# Mutating a Minibinder Against a DUF6883 Domain

The target was a DUF6883 domain-containing protein from Acidobacteriota, possibly a single domain of it. Its site combined strands bearing hydrophobic side chains with neighbouring helices and loops, and included several lysines and arginines.

Target sequence: MEDQSRNVHPNALPNYQKAVIPRSKLEDYALNPAAKEGRHKARLFKSILGFEKSDWQKLEKVILDELPYHEAVLSGEGQYGKKYLVSLPVVGLNGNIAIVETVWIIRPETDYPSFVTPRRIRETR

Starting minibinder, 63 residues: SQEEEIERMLSEVMEIADNPDPTEAEKERARELIKEVESRPGLSPAAKDRLFIAHVLLFPFEN

Predicted structure:
């Protein structure tokens, strides 16, 4: 049952309903401790939040479900489209909470945000 | 091989891009590598996508 008291942020990620997280960005990168790029993030997701490679769908759902409720900051615009940063709370599988700064791009020829990376993962203190 | 060399260069670029706070020296190194890879003919769609992502992550504005 959805919580009707939460309000969509007036500056939420544009077209967040159409947001895409490519499977490989989570399964083969952010949650993959064997990846050369991003393995540090995989260790943090596991140690802080308890997400492992096989949990990529759960992480995807948590991120997508949080998008409407947080400000998206336009951090770049030009020939590659529009870059947005969204910092959102992620409740881990172990019950811990971290603030995950996520990077999104809306490419020039598209109207939907595509996930790029979890740039920072910061424990709540 | 050229393919192996391109992969090594792109791997280094993406490792720099994965750092949220790269040093100016690291950013300059990434620029050099990106320029070198972009100068090569016959880049795969995957290589072009990695270059796109690197630009997005490292260089927020283009003139």
């Amino acid at each position: 049952m959805e919580d009707q008291s939460r309000n969509v942020h007036p500056n939420a990620l544009p077209n967040y309903q159409k947001a895409v997280i490519p499977r490989s960005k989570l399964e083969d990168y952010a949650l993959n401790p064997a990846a050369k790029e991003g393995r540090h993030k995989a260790r943090l997701f596991k140690s802080i939040l308890g997400f492992e490679k096989s949990d990529w769908q759960k992480l995807e759902k948590v991120i997508l479900d949080e998008l409407p409720y947080h400000e998206a900051v336009l951090s770049g615009e030009g020939q590659y489209g529009k870059k947005y940063l969204v910092s959102l709370p992620v409740v881990g599988l172990n019950g811990n909470i971290a603030i995950v700064e996520t990077v999104w791009i809306i490419r020039p020829e598209t109207d939907y945000p595509s996930f790029v990376t979890p740039r920072r993962i910061r424990e709540t203190r | 091989s050229q393919e192996e060399e391109i992969e090594r260069m792109l791997s280094e670029v993406m490792e720099i891009a994965d750092n949220p706070d790269p040093t100016e020296a690291e950013k300059e190194r990434a620029r050099e590598l990106i320029k070198e890879v972009e100068s090569r003919p016959g880049l795969s769609p995957a290589a072009k996508d990695r270059l796109f992502i690197a630009h997005v992550l490292l260089f927020p504005f283009e003139n």

Binder helix 3 lay against target Y80, K83, I105 and V116, while helix 1 met target Y29, E37 and K41. The binder's C-terminal tail reached target G76. All structures and binding outcomes described here were predicted by computer, not measured. Each trial mutated the best design so far, called the parent.

## Trial 1: I53M

I53M outperformed the starting design by a wide margin in silico and became the parent. In helix 3, isoleucine had packed against target V116; methionine kept that contact and also reached target K25. Binder D49 switched its salt bridge from target R107 to K25. The longer, unbranched side chain probably fitted this space better.

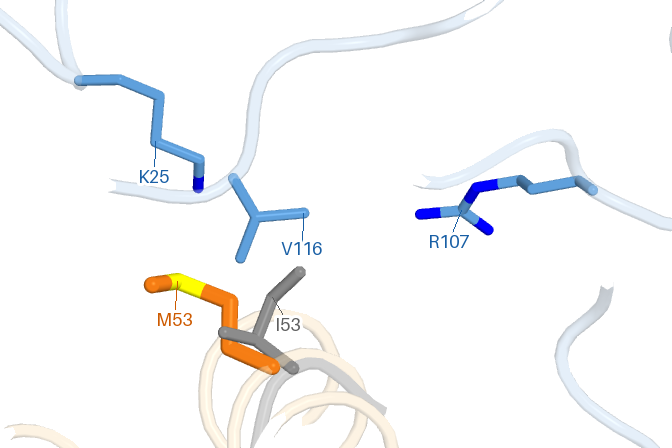
I53M with target K25, R107 and V116; close-ups show the old side chain in gray, the new in orange and target residues in blue. Dashes in these pictures mark polar contacts in a single prediction; the discussion ignores those that don't recur across predictions.

## Trial 2: V56A

V56A greatly underperformed the parent in silico. This helix 3 valine had rested against target K83 and I105, whereas alanine only grazed its neighbours. Binder L57 also lost contact with target V103. Removing two methyl groups likely left the middle of the interface underfilled.

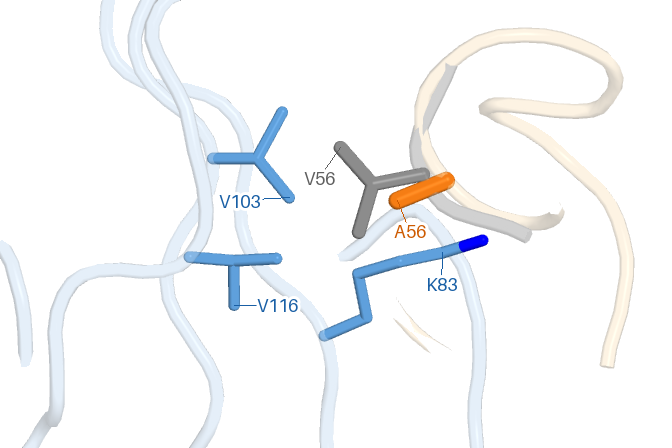
V56A near target K83, V103 and V116, with the old binder overlaid on the new pose.

## Trial 3: E62K

With E62K in the tail, the design underperformed badly in silico. Position 62 kept its backbone hydrogen bond to target Q79, but binder P60 lost its backbone bonds to target E77 and G78, and binder F61 shifted toward target Y80. The charge reversal seemed to disturb the tail's alignment.

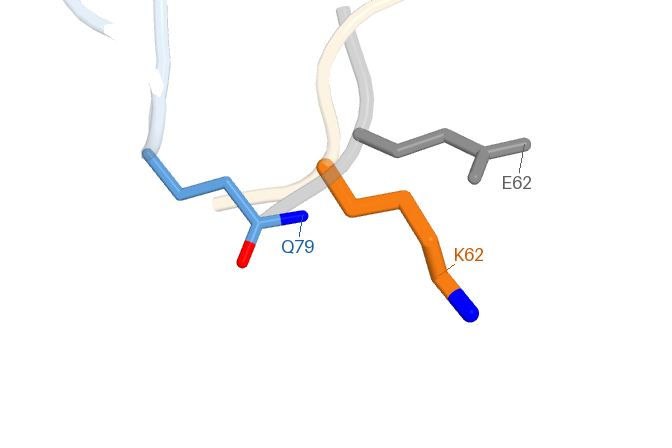
E62K beside target Q79.

## Trial 4: D49E and V56A

Together, D49E and V56A severely underperformed in silico. The parent's salt bridge from position 49 to target K25 and packing from position 56 could not be followed, because no reliable pose emerged. V56A had already been costly alone, so the effect of the longer acid remained unknown.

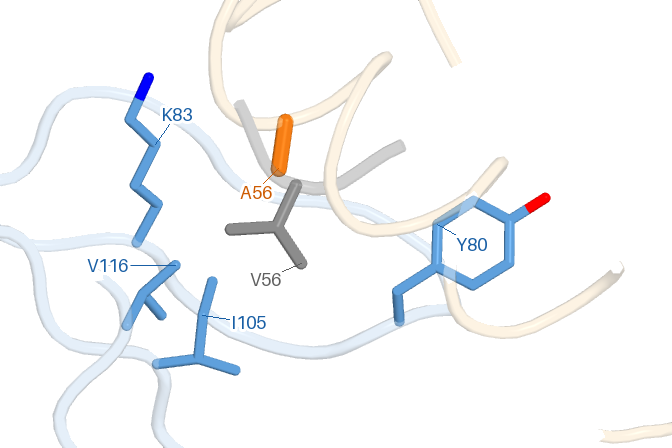
V56A with target Y80, K83, I105 and V116.

## Trial 5: D49E and L57G

Pairing D49E with L57G gave a design that strongly underperformed in silico. Glutamate formed salt bridges with target K25 and R107, where aspartate had reached only K25. Glycine made a backbone hydrogen bond to target R119 but gave up leucine's packing on target V103, V116 and T117. Lost hydrophobic contact and glycine's tendency to destabilize helices were plausible causes, although neither mutation was tested alone.

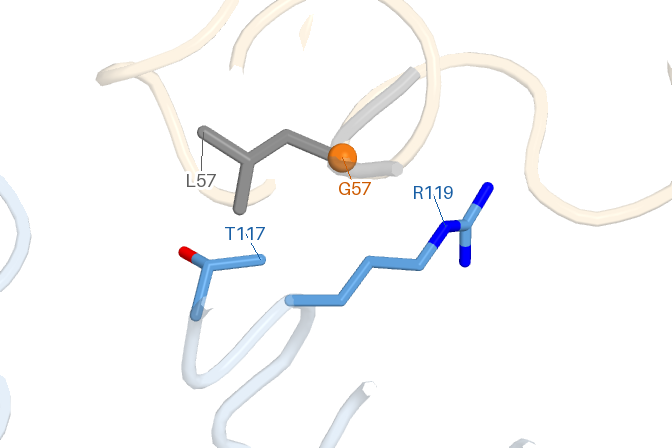
L57G near target T117 and R119, with the old binder overlaid on the new pose.

## Trial 6: F52H

In silico, F52H underperformed the parent by a large margin. The helix 3 phenylalanine had packed against target Y80, I105 and R107. Histidine retained Y80 and R107, even hydrogen bonding to the latter, but lost I105. Binder D49's salt bridge also disappeared. A smaller, polar ring appeared to suit this largely hydrophobic patch poorly.

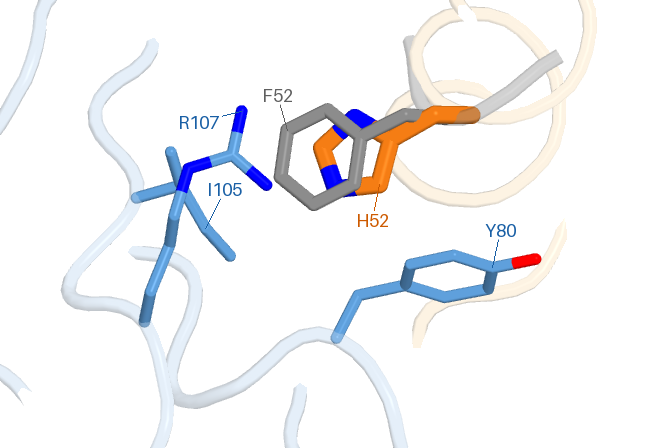
F52H among target Y80, I105 and R107.

## Trial 7: F61T

F61T sharply underperformed in silico. Phenylalanine had covered target S75 and G76, while threonine merely brushed target S75 and K83. Binder P60 and E62 lost their backbone bonds to target E77, G78 and Q79. Glycine leaves a strand's backbone exposed, and a flat ring lying there may have anchored the tail.

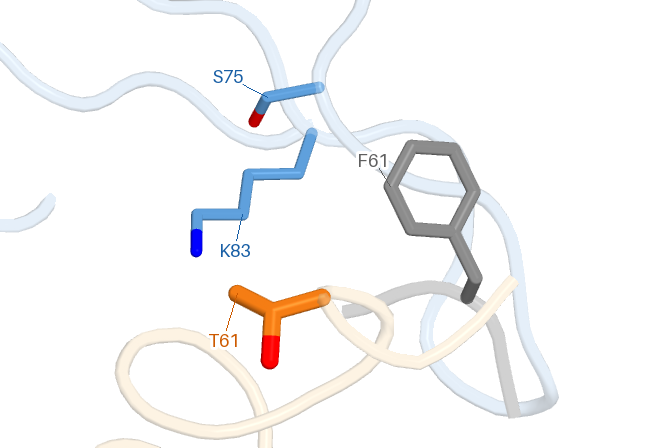
F61T near target S75 and K83, with the old binder overlaid on the new pose.

## Trial 8: E62Q

The E62Q variant underperformed heavily in silico. Glutamine lost the backbone bond to target Q79, and binder P60 and F61 rearranged much as in trial 3. Since both neutralizing and reversing the charge were costly, an acid may have helped beside this lysine- and arginine-rich site, though no salt bridge showed how.

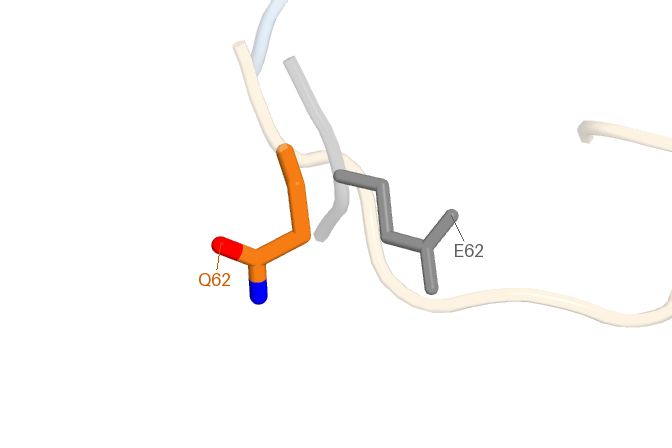
E62Q, with no target residue close enough to draw.

## Trial 9: P20D and E38R

P20D combined with E38R underperformed in silico. In the loop after helix 1, proline had packed on target R119 and R120; aspartate hydrogen bonded to R120 but lost R119. In helix 2, arginine hydrogen bonded to target Y80, which glutamate had hardly contacted. The tail meanwhile lost backbone bonds to target G78 and Q79, a change attributable to neither mutation individually.

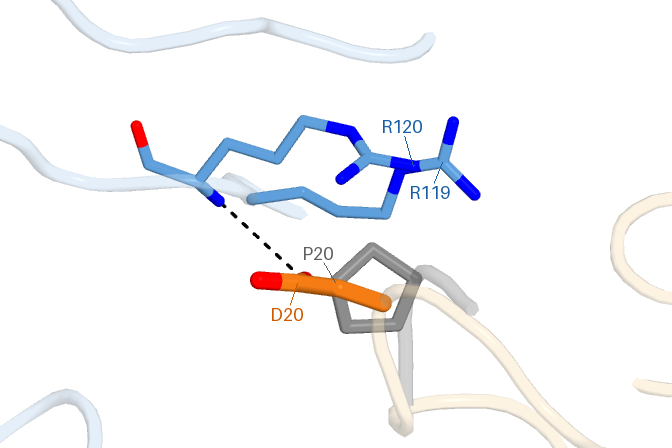
P20D beside target R119 and R120.

## Trial 10: F52D and N63Y

The double mutant F52D and N63Y underperformed drastically in silico. Its pose was too uncertain to interpret. In the parent, F52 had covered target Y80, I105 and R107, and N63 had made a backbone bond to target Q79. Placing a charge against I105 was a likely liability, but the tyrosine could also have contributed.

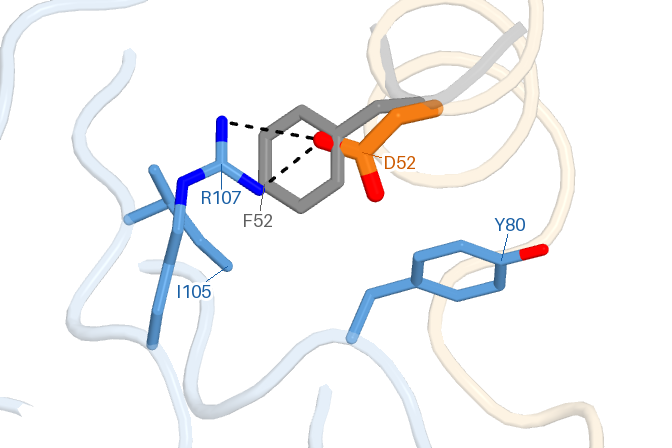
F52D with target Y80, I105 and R107.

## Trial 11: V56I and P60L

V56I with P60L greatly underperformed the parent in silico. Isoleucine kept valine's packing on target K83 and I105 and added target V116, although binder M53 and L57 each lost a contact. Leucine packed on target Y80, abandoning proline's contacts with target G76 and K83 and its backbone bonds to E77 and G78. Proline's rigidity may have shaped the tail, but crowding at position 56 could not be excluded.

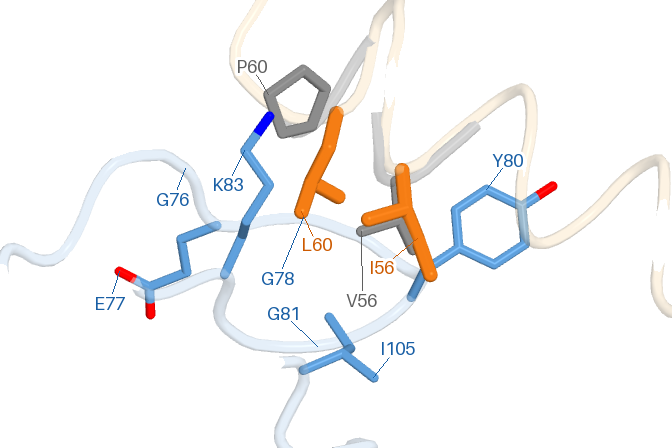
P60L and V56I with target G76, E77, G78, Y80, G81, K83 and I105.

## Trial 12: D18E and F61Y

D18E and F61Y together outperformed the parent in silico, and both were carried forward. In helix 1, glutamate preserved aspartate's salt bridge to target K41 and added packing and a hydrogen bond with target Y29. Tyrosine covered target S75 and G76 as phenylalanine had, and also hydrogen bonded to the G76 backbone. Each thus kept an existing interaction while adding a polar one.

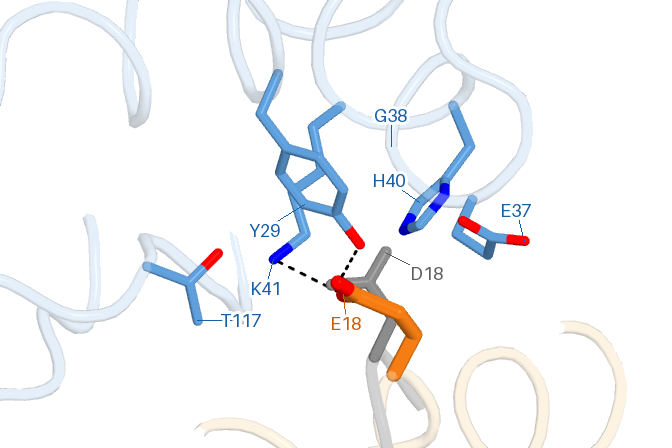
D18E with target Y29, E37, G38, H40, K41 and T117.

## Trial 13: E18D

The reversion E18D roughly matched the parent in silico, and E18 was retained. Aspartate lost the contacts with target Y29 but kept the salt bridge to target K41, so either acid seemed adequate. Because this variant still carried Y61, it pointed to F61Y as the main source of the gain in trial 12.

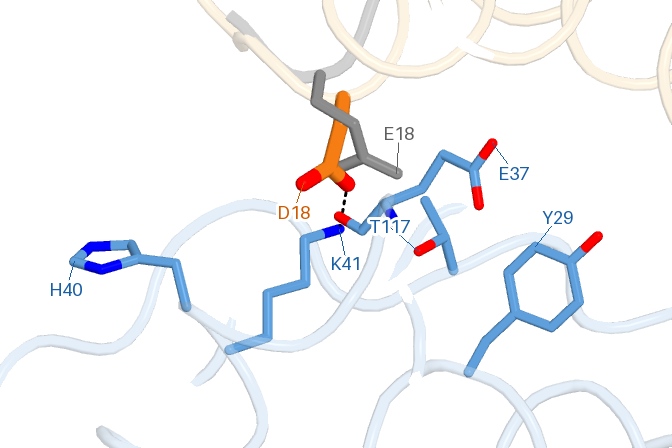
E18D with target Y29, E37, H40, K41 and T117.

## Trial 14: F52Q and Y61L

Introducing F52Q and Y61L made the design underperform severely in silico. Glutamine touched only target Y80, giving up target I105 and R107. Leucine packed on target G76 and E77 without tyrosine's hydrogen bond, and the tail lost backbone bonds to target E77 and Q79. Either missing ring could have accounted for the decline.

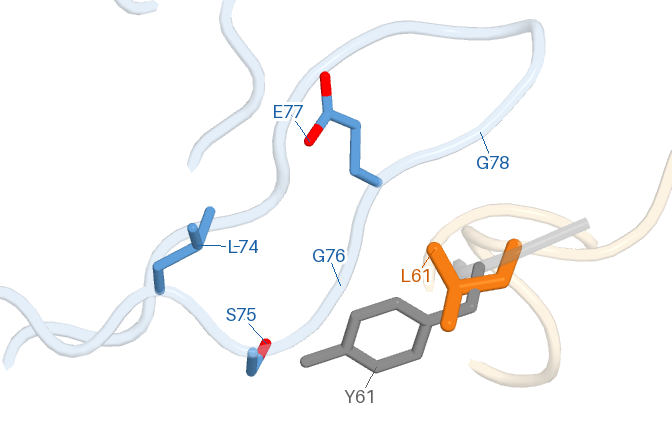
Y61L with target L74, S75, G76, E77 and G78.

## Trial 15: M14L

M14L performed about as well as the parent in silico and was not adopted. Leucine packed against target E37 from helix 1, just as methionine had. Either nonpolar side chain apparently sufficed to cover the glutamate's methylene groups.

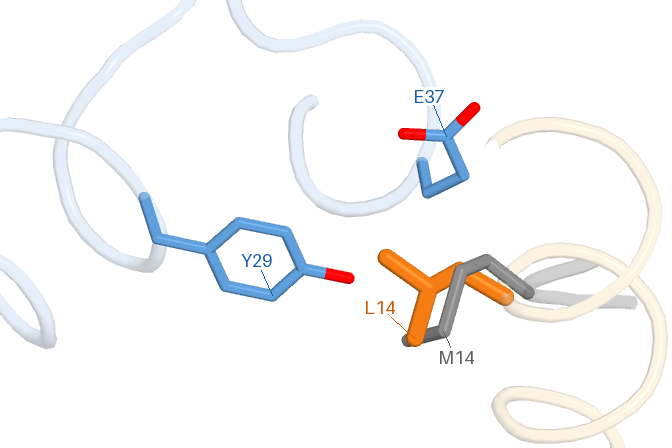
M14L near target Y29 and E37.

## Trial 16: L57Y

L57Y fell far short of the parent in silico. Leucine had packed against target V103, but the tyrosine variant yielded no dependable pose, so contacts could not explain the result. A bulky ring with a polar tip may simply not have fitted between helix 3 and the target's strands.

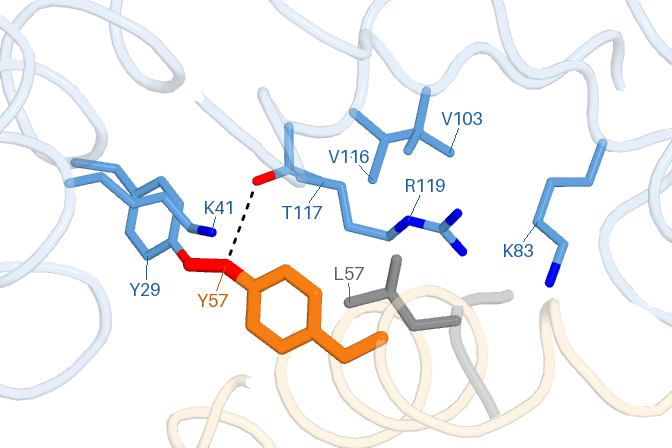
L57Y with target Y29, K41, K83, V103, V116, T117 and R119.

## Trial 17: N63D

N63D was on a par with the parent in silico and was not kept. Both terminal residues bonded to target Q79 through their backbone, which probably explained why changing an amide to an acid mattered little.

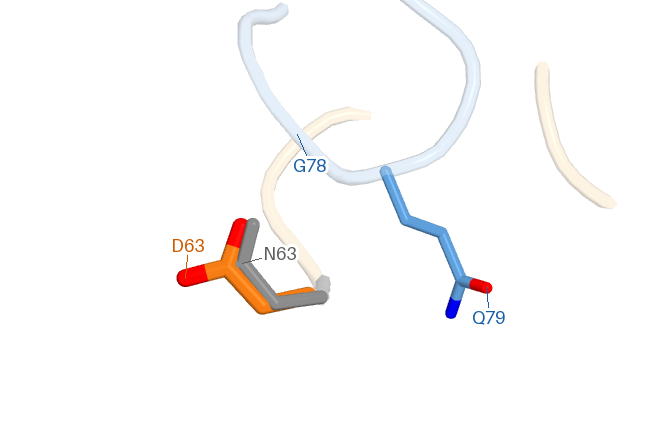
N63D beside target G78 and Q79.

## Trial 18: F52L and Y61F

In combination, F52L and Y61F underperformed in silico. Leucine retained target Y80 but lost target I105 and R107, and phenylalanine kept only target S75, losing the G76 hydrogen bond. Binder P20 and D21 also lost contact with target R120. The decline was milder than in trial 14, perhaps because both replacements were conservative, and undoing F61Y might alone have explained it.

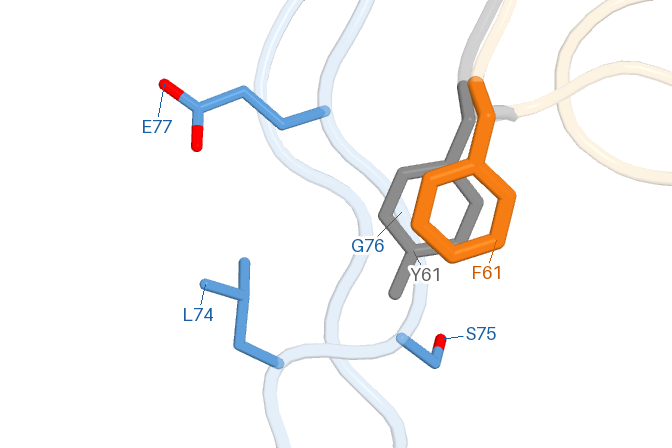
Y61F with target L74, S75, G76 and E77.

## Trial 19: D21I

D21I left performance essentially unchanged in silico, and the parent was kept. Aspartate had formed a salt bridge with target R120, whereas isoleucine made no lasting contact. This loop interaction evidently added little, as is common for ion pairs exposed to water.

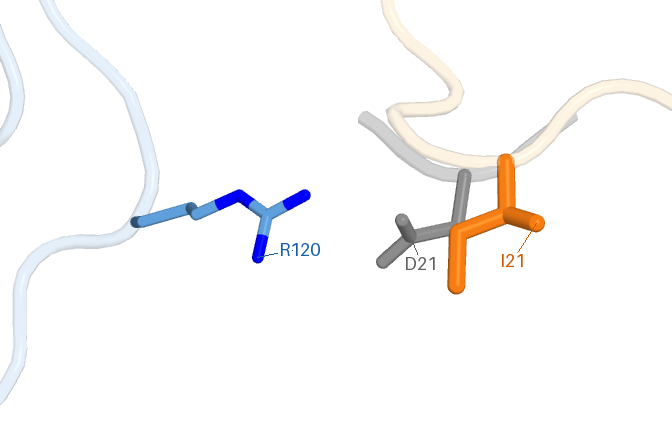
D21I near target R120.

## The final design

The best design came from trial 12 and carried D18E, I53M and F61Y. It far outperformed the starting design in silico, with a confidently predicted interface.

Final sequence: SQEEEIERMLSEVMEIAENPDPTEAEKERARELIKEVESRPGLSPAAKDRLFMAHVLLFPYEN

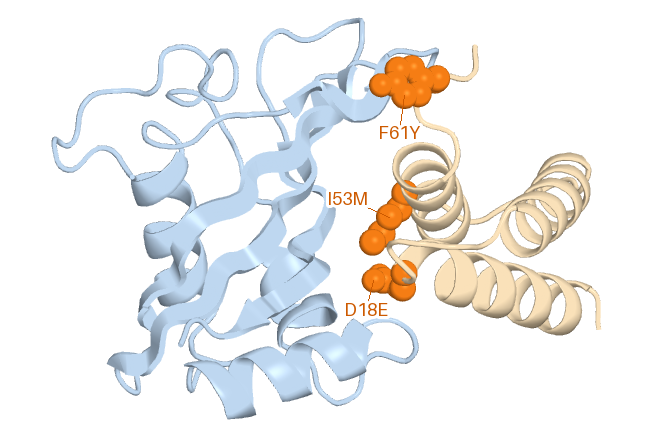
The final complex, with the target in pale blue, the binder in pale orange and side chains differing from the start as orange spheres.

## What the target wanted from a binder

The predictions favored well-fitted hydrophobic side chains along binder helix 3: phenylalanine at 52 against target Y80, I105 and R107, methionine at 53 against V116, valine at 56 against K83 and I105, and leucine at 57 against V103. They disfavored polar residues at 52, alanine at 56, and tyrosine or probably glycine at 57.

In the binder's tail, they favored an aromatic ring at 61, preferably tyrosine, over target S75 and G76, along with glutamate at 62 and probably proline at 60. Designs that broke the tail's backbone bonds to target E77, G78 and Q79 consistently underperformed.

Binder position 18 accepted either acid opposite target K41, and positions 14, 21 and 63 tolerated the substitutions tried. Extra hydrogen bonds or salt bridges did not rescue designs that lost hydrophobic packing or tail alignment, so the predictions favored preserving those two features first.